The target is a DUF1805 domain-containing protein from Archaea.

Target sequence: MKTQTISLEKGKVTGYCIDLGKAPLLIIQAKKGYVMCGYLNMNAANKIGDIAGKVTGVKTFDEMLNAGVVEVSENAKLTGLTQGMNVKDFLNVLL

Starting antibody Fv, numbered sequentially along each chain: VH: EVQLVQSGAEVKKPGESLKISCKGSGYSFTNLIIGWVRQMPGKGLEWMGIISVADSFTRYSPSFQGQVTISADKSITTAYLQWSSLKASDTAMYYCARAPKYNVFGGHDLWGQGTLVTVSS VL: DIVMTQTPLSSPVTLGQPASISCRSSQSLLSSYGANYLSWLQQRPGQPPRLLIYEASNRASGVPDRFSGSGAGTDFTLKISRVEAEDVGVYYCMQSRSWPFTFGGGTKVEIK

Modelled complex:
Amino acid sequence: MKTQTISLEKGKVTGYCIDLGKAPLLIIQAKKGYVMCGYLNMNAANKIGDIAGKVTGVKTFDEMLNAGVVEVSENAKLTGLTQGMNVKDFLNVLL
Amino acid sequence: EVQLVQSGAEVKKPGESLKISCKGSGYSFTNLIIGWVRQMPGKGLEWMGIISVADSFTRYSPSFQGQVTISADKSITTAYLQWSSLKASDTAMYYCARAPKYNVFGGHDLWGQGTLVTVSS
Amino acid sequence: DIVMTQTPLSSPVTLGQPASISCRSSQSLLSSYGANYLSWLQQRPGQPPRLLIYEASNRASGVPDRFSGSGAGTDFTLKISRVEAEDVGVYYCMQSRSWPFTFGGGTKVEIK
Repeated sequence: MKTQTISLEKGKVTGYCIDLGKAPLLIIQAKKGYVMCGYLNMNAANKIGDIAGKVTGVKTFDEMLNAGVVEVSENAKLTGLTQGMNVKDFLNVLL
Repeated sequence: EVQLVQSGAEVKKPGESLKISCKGSGYSFTNLIIGWVRQMPGKGLEWMGIISVADSFTRYSPSFQGQVTISADKSITTAYLQWSSLKASDTAMYYCARAPKYNVFGGHDLWGQGTLVTVSS
Repeated sequence: DIVMTQTPLSSPVTLGQPASISCRSSQSLLSSYGANYLSWLQQRPGQPPRLLIYEASNRASGVPDRFSGSGAGTDFTLKISRVEAEDVGVYYCMQSRSWPFTFGGGTKVEIK
């Protein structure tokens, strides 16, 4: 498992990467929530009550940070976070 | 300046429908998060539910689930509270209240002026 | 649902004297990242509620410093250091830790 501290404009977040062979499992975690790759289940995030965004088609932390969020959790919606936000902007709100 | 402006007072009979509104003004319309609060005459505050105006996602208090409909029109930054069939027990003041941008668990930081709904025969 | 219990129900106070209002929650309002999601609201006669204190202890913009909030977890207090005539009204605590949000029953502050 690779772990990386990533500096954003408003603070630091932690990236986690597990190489699964065909594609990596990627998560970037802020204090109040996270962004996850397509391997992870939004329905599970909603049942737990997480503030989460999902991206697809990314293979590195840099690709994830420059991607647009394609799906958001229910509590993310109620915090005013939206589909289409840049991941950096999404994570900066959650620090 | 950000304000919440509610529709005017209503006098209705039991069984009639009603839709009241809460319009946001200011520069953050697309991220407006609006809760609805009931205050029955001489009573305390009751939280009814909340909506994200941008995507119309709603969450209701169990006490109000199925009793009212909360909806929104993002094109005019407006939230609605609606009854299909009013009862005399719906007589109350209804407030809309904003959750802080990106901090819904911070509660309600801005309140509308209220809409008095009177339901009587 | 988290039950919010306020005491006292009524607080008659002499002008210039302090007032203290207690709020207890049936469950902890402390989040996993350290915020206590408890607000204090003021409702003056004939007016909508107004936010005084958010996250247990932070004064909202424009709120006089005679209002202060304290507490954590399940026990919270609102204090008015010197009650003024304009402070007459009903004060509510509200939890926003868990859905649905819930209010205390209110405390009426009045001048005796």

All structures and binding changes described here are computed predictions, not experimental observations.

## Design 1: S52R and K101T

If I had to sum up the prediction for heavy-chain S52R and K101T, it'd be far worse binding than the start. Ser52 in CDR-H2 only grazes target Lys77 and Leu78, as Lys101 in CDR-H3 does target Thr79. The variant has no reliable bound structure. A bulky, positive arginine may sit badly beside target Lys77, but the two replacements cannot be separated.

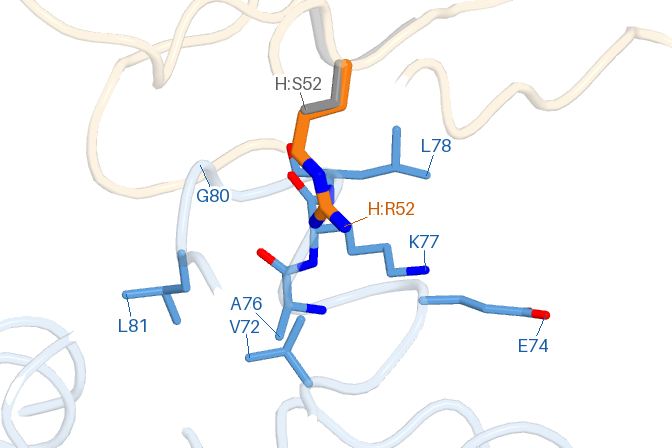
Heavy-chain S52R is laid onto the earlier pose, with the old side chain gray, the new one orange and target residues, including Lys77 and Leu78, blue. These views use one predicted model apiece and draw its polar contacts as dashes; some don't hold up in repeat predictions, and the text doesn't count them.

## Design 2: N103G

The short version for heavy-chain N103G: predicted binding is much worse. Asn103 in CDR-H3 hardly meets target Thr79, yet without it the antibody cannot be placed with confidence. Glycine allows more backbone freedom, so it may loosen the loop.

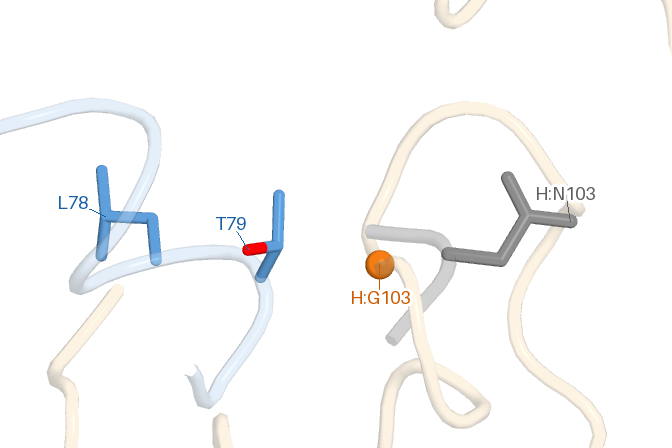
Heavy-chain N103G is overlaid on the earlier pose near target Leu78 and Thr79.

## Design 3: F57V, Y102N and A60L

With heavy-chain F57V and Y102N plus light-chain A60L, the modelled grip loosens greatly. Heavy-chain Phe57 in CDR-H2 lies against target Glu74, Lys77 and Leu78. Heavy-chain Tyr102 in CDR-H3 covers target Gly80, Leu81 and Val93, and its backbone hydrogen-bonds to that of target Thr79. Light-chain Ala60 makes no lasting contact. The new contacts are uncertain, but losing both rings plausibly removes important packing.

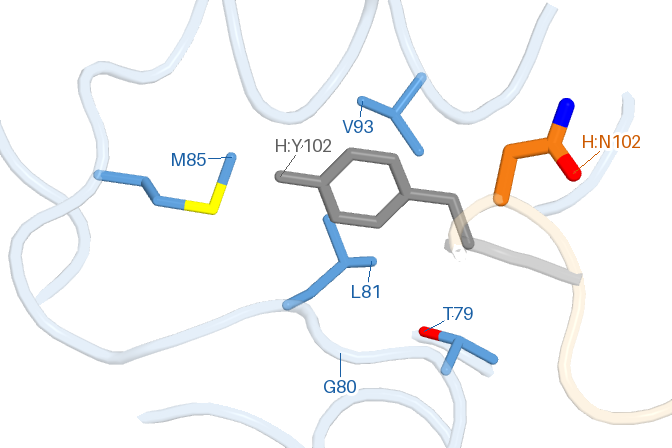
Heavy-chain Y102N is overlaid on the earlier pose beside target Gly80, Leu81 and Val93.

## Design 4: F57L

Under heavy-chain F57L, predicted affinity goes down sharply, and no dependable complex emerges. Leucine is still hydrophobic, which suggests that the target helix at Glu74, Lys77 and Leu78 prefers phenylalanine's broad, flat face.

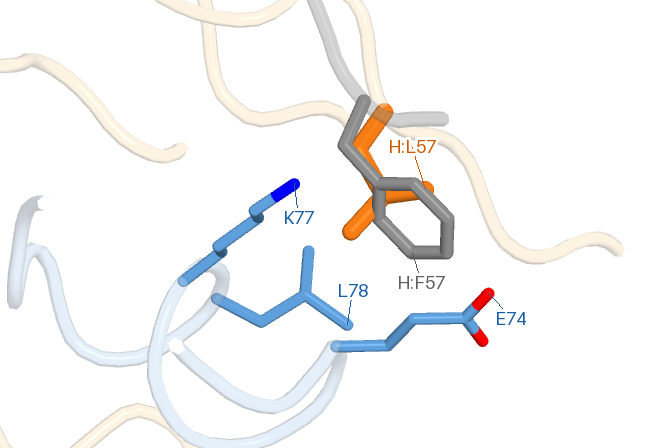
Heavy-chain F57L is shown with target Glu74, Lys77 and Leu78.

## Design 5: I33V and W99Y

In a word, the prediction for heavy-chain I33V with light-chain W99Y is worse. In CDR-H1, the shorter valine keeps target Leu78 but no longer reaches target Gly80. In CDR-L3, tyrosine also keeps target Leu78 but lacks tryptophan's hydrogen bond to target Asn75. Either loss could be responsible.

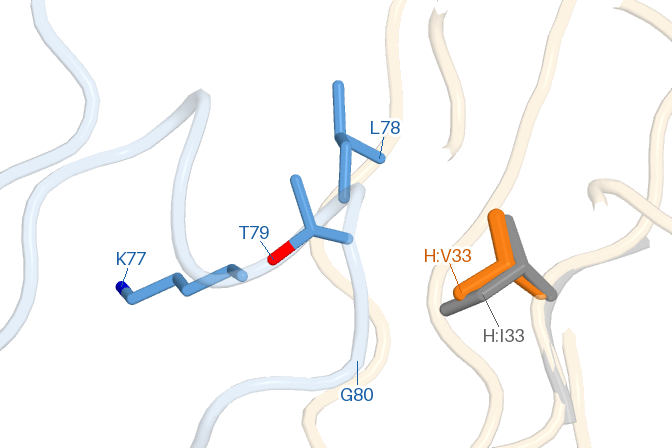
Heavy-chain I33V is shown near target Leu78 and Gly80.

## Design 6: Y102I and V104I

The short version for heavy-chain Y102I and V104I: much weaker binding is expected. Val104 in CDR-H3 rests on target Leu78 and Thr79, next to the patch under heavy-chain Tyr102. The variant's placement is unresolved. Isoleucine may cover too little at 102, or take up too much room at 104.

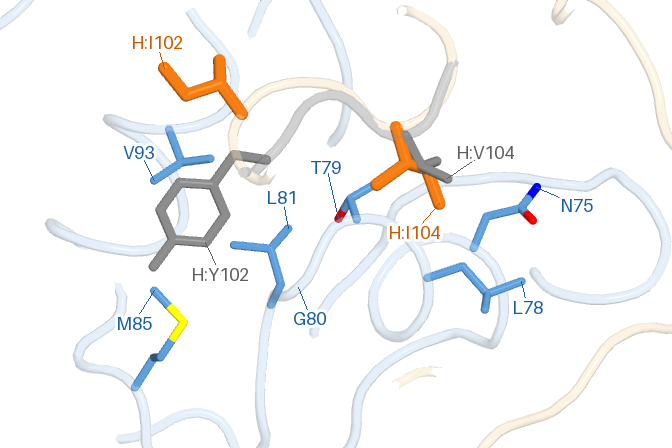
Heavy-chain Y102I and V104I are overlaid on the earlier pose near target Leu78, Thr79, Leu81 and Val93.

## Design 7: I33L, Y102W and Y33T

With heavy-chain I33L and Y102W plus light-chain Y33T, the computed grip slackens severely. The heavy-chain replacements reshape side chains facing target Leu78, Gly80 and Leu81, while threonine removes a CDR-L1 ring from target Lys31 and Lys32. Without a trustworthy structure, the cause stays open.

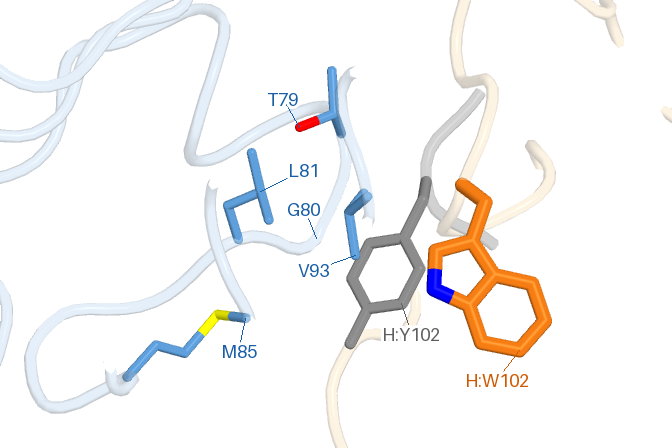
Heavy-chain Y102W is overlaid on the earlier pose beside target Gly80, Leu81 and Val93.

## Design 8: F57Y

Under heavy-chain F57Y, predicted affinity falls steeply, and the binding geometry becomes uncertain. Tyrosine adds only a hydroxyl to the ring lying on target Glu74, Lys77 and Leu78. Since leucine also does poorly, the site seems to select for both shape and a nonpolar tip.

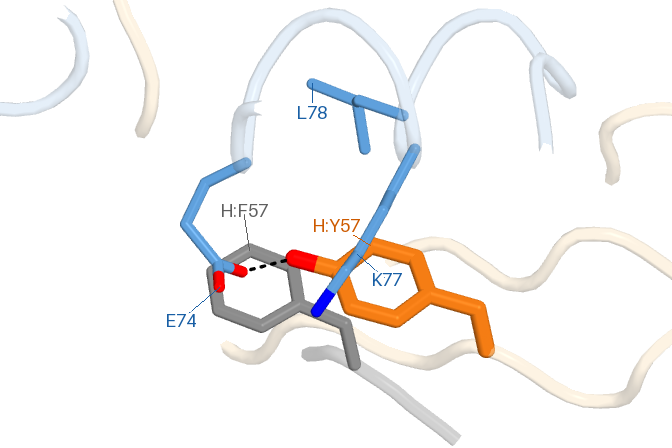
Heavy-chain F57Y is shown with target Glu74, Lys77 and Leu78.

## Design 9: F57L and K101T

Summed up, heavy-chain F57L with K101T is predicted to be far worse. No credible complex results. Removing the ring from the target helix is already costly alone, and threonine at 101, where lysine skims target Thr79, brings no rescue.

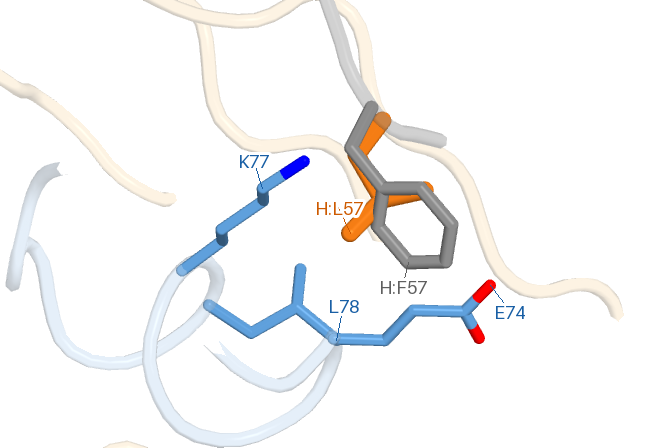
Heavy-chain F57L appears beside target Glu74, Lys77 and Leu78.

## Design 10: S52D

The short version for heavy-chain S52D: much poorer predicted binding. Aspartate might seem a good partner for target Lys77, which serine brushes along with target Leu78, but no convincing bound arrangement appears. Taken with S52R, this hints that the position suits a small, uncharged residue.

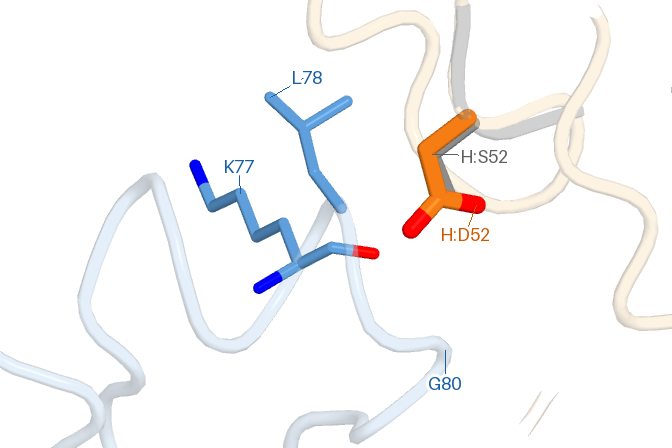
Heavy-chain S52D is overlaid on the earlier pose near target Lys77, Leu78 and Gly80.

## Design 11: I51L, Y33D and W99L

With heavy-chain I51L plus light-chain Y33D and W99L, the modelled grip loosens drastically. Heavy-chain Ile51 scarcely reaches target Leu78, and light-chain Tyr33 leans on target Lys31 and Lys32. The new contacts are unknown, although leucine cannot reproduce the side-chain hydrogen bond from light-chain Trp99 to target Asn75. The start remains the best design so far.

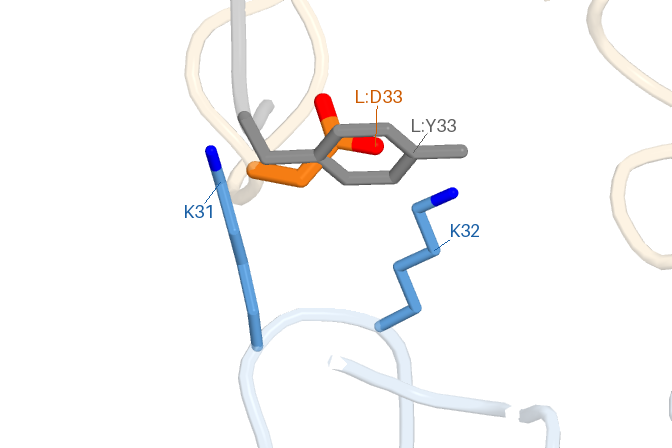
Light-chain Y33D is shown with target Lys31 and Lys32.

## Design 12: I33V and Y33D

Under heavy-chain I33V and light-chain Y33D, predicted affinity goes up, and both are carried forward. The aspartate stays against target Lys31 and Lys32, whose charge should suit it, and adds a backbone hydrogen bond to Lys31. The valine again keeps target Leu78 and loses Gly80, while heavy-chain Phe105 gains contact with target Ile51.

Neither replacement is tested alone. Their earlier poor showings both include a replacement of light-chain Trp99, suggesting that this tryptophan matters.

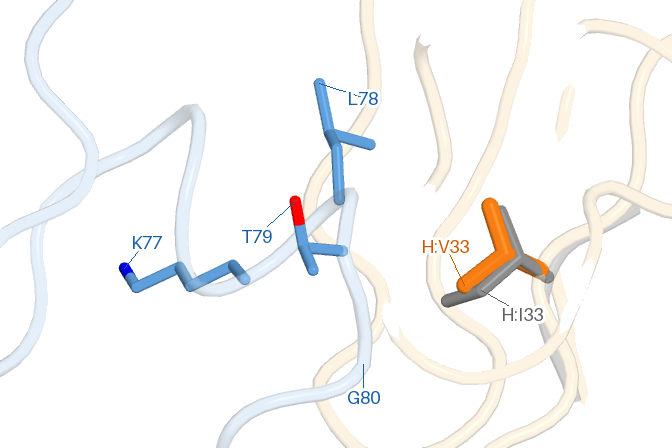
Heavy-chain I33V appears beside target Leu78 and Gly80.

## Design 13: G106A

My one word for the prediction on heavy-chain G106A, against the new best design so far, is worse. Neither residue holds a contact with the target, so contacts offer no explanation. CDR-H3 may need glycine's compactness or flexibility here.

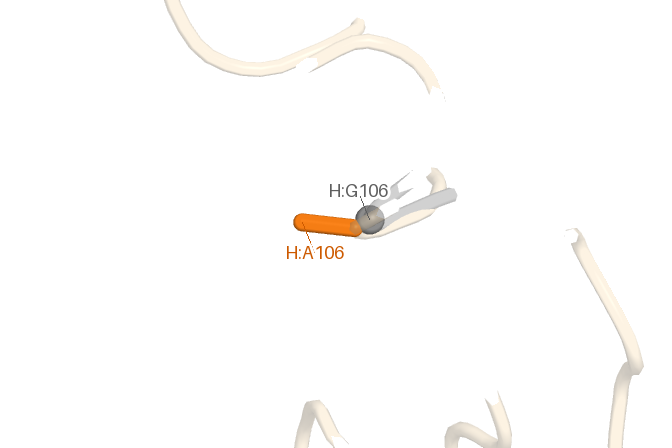
Heavy-chain G106A is shown with no target residue close enough to draw.

## Design 14: F57L, A99L and A35D

The short version for heavy-chain F57L and A99L with light-chain A35D: far weaker computed binding. Heavy-chain Leu57 meets the same helix residues as phenylalanine. Neither alanine has a lasting contact, whereas heavy-chain Leu99 grazes target Leu78 and light-chain Asp35 forms a salt bridge with target Lys31.

Elsewhere, heavy-chain Arg59 gains a hydrogen bond to target Asn75, but heavy-chain Ile50 and Phe105 lose their packing against target Leu78 and Asn75, respectively. Disturbed packing may outweigh the polar gains.

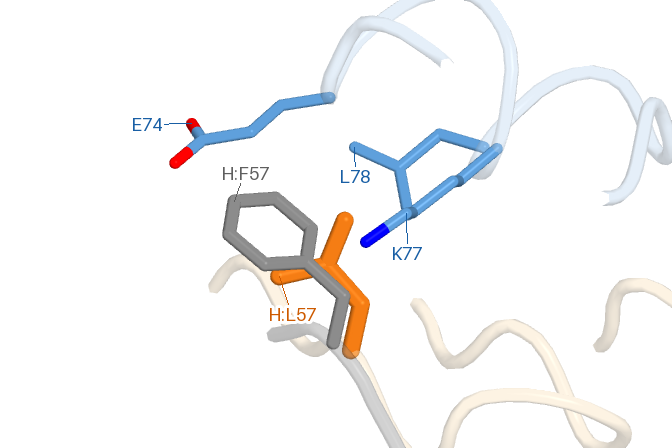
Heavy-chain F57L is drawn with target Glu74, Lys77 and Leu78.

## Design 15: F57L

With heavy-chain F57L alone added to the best design so far, the predicted grip loosens greatly. The complex is again poorly defined, so the ring on target Glu74, Lys77 and Leu78 appears to matter in this background too. This replacement could by itself account for design 14.

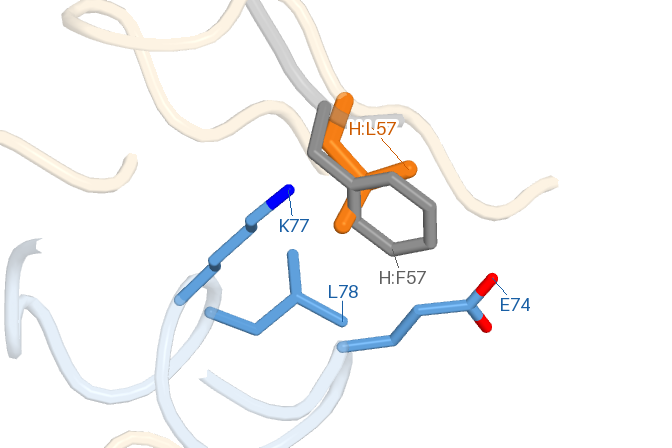
Heavy-chain F57L is shown next to target Glu74, Lys77 and Leu78.

## Design 16: K101P

Under heavy-chain K101P, computed affinity rises, and the replacement is kept. In this background neither lysine nor proline steadily touches the target, so contacts do not explain the gain. Proline restricts the backbone and may hold CDR-H3 in a useful shape.

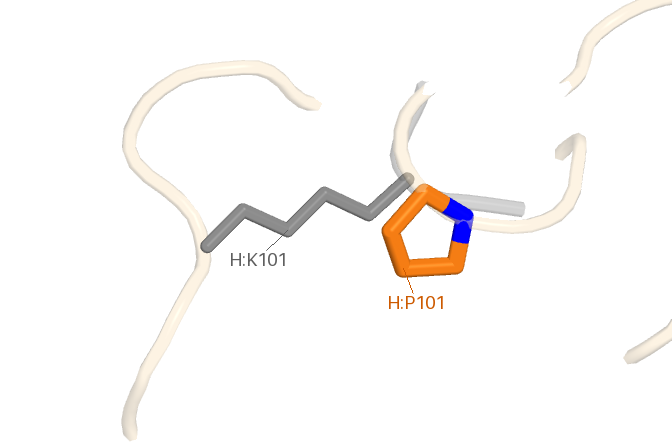
Heavy-chain K101P is shown with no target residue near enough to draw.

## Design 17: A54V, P100M and A35D

If I had to sum up the prediction for heavy-chain A54V and P100M with light-chain A35D in a word, it'd be better, and all three are kept. Heavy-chain Val54 only brushes target Thr82, as alanine does, and heavy-chain position 100 has no stable contact either way. Light-chain Asp35 in CDR-L1 adds a salt bridge to target Lys31. That is the most visible explanation, although no design isolates it.

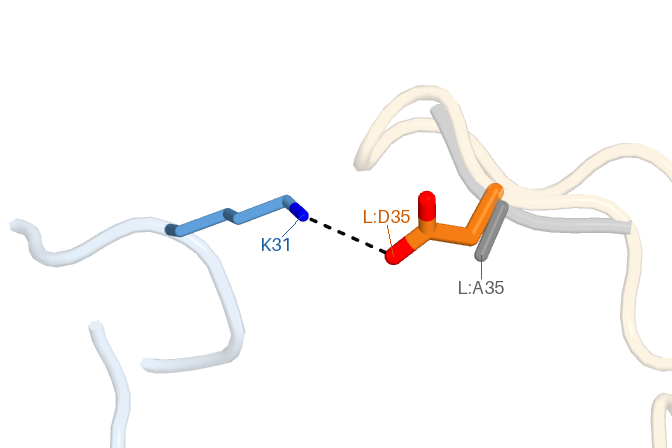
Light-chain A35D is shown with target Lys31.

## The resulting antibody

Design 17 is the best overall, with far better predicted binding than the start and a confidently modelled interface. It carries heavy-chain I33V, A54V, P100M and K101P, and light-chain Y33D and A35D.

Final sequence: VH: EVQLVQSGAEVKKPGESLKISCKGSGYSFTNLVIGWVRQMPGKGLEWMGIISVVDSFTRYSPSFQGQVTISADKSITTAYLQWSSLKASDTAMYYCARAMPYNVFGGHDLWGQGTLVTVSS VL: DIVMTQTPLSSPVTLGQPASISCRSSQSLLSSDGDNYLSWLQQRPGQPPRLLIYEASNRASGVPDRFSGSGAGTDFTLKISRVEAEDVGVYYCMQSRSWPFTFGGGTKVEIK

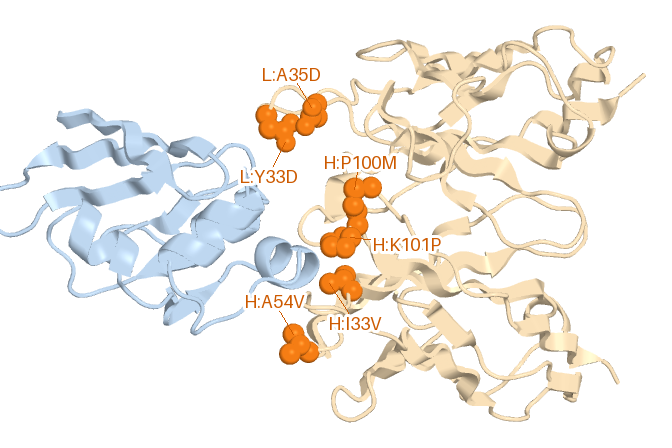
The whole final complex shows the target in pale blue, the binder in pale orange and side chains that differ from the start as orange spheres.

## What this target wants

The predictions favor closely fitted hydrophobic side chains around target Leu78, supplied by heavy-chain Val33, Ile50, Phe57 and Val104 and light-chain Trp99. The evidence is clearest for Phe57. Further rings extend the surface, with heavy-chain Tyr102 over target Gly80, Leu81 and Val93, and heavy-chain Phe105 on target Ile51 and Asn75.

Around this core they favor polar partners: light-chain aspartates at 33 and 35 for target Lys31, and heavy-chain Arg59 for target Glu74. Hydrogen bonds link light-chain Trp99 to target Asn75, and heavy-chain Asn31 and Tyr102 to the target backbone. Within heavy-chain CDR-H3, Pro101, Asn103 and Gly106 are preferred, perhaps for loop shape.

The predictions argue against leucine or tyrosine at heavy-chain 57 and aspartate at heavy-chain 52. Arginine at the latter position, and replacements of heavy-chain Tyr102 or light-chain Trp99, also look unfavorable, though these are tested only alongside other changes.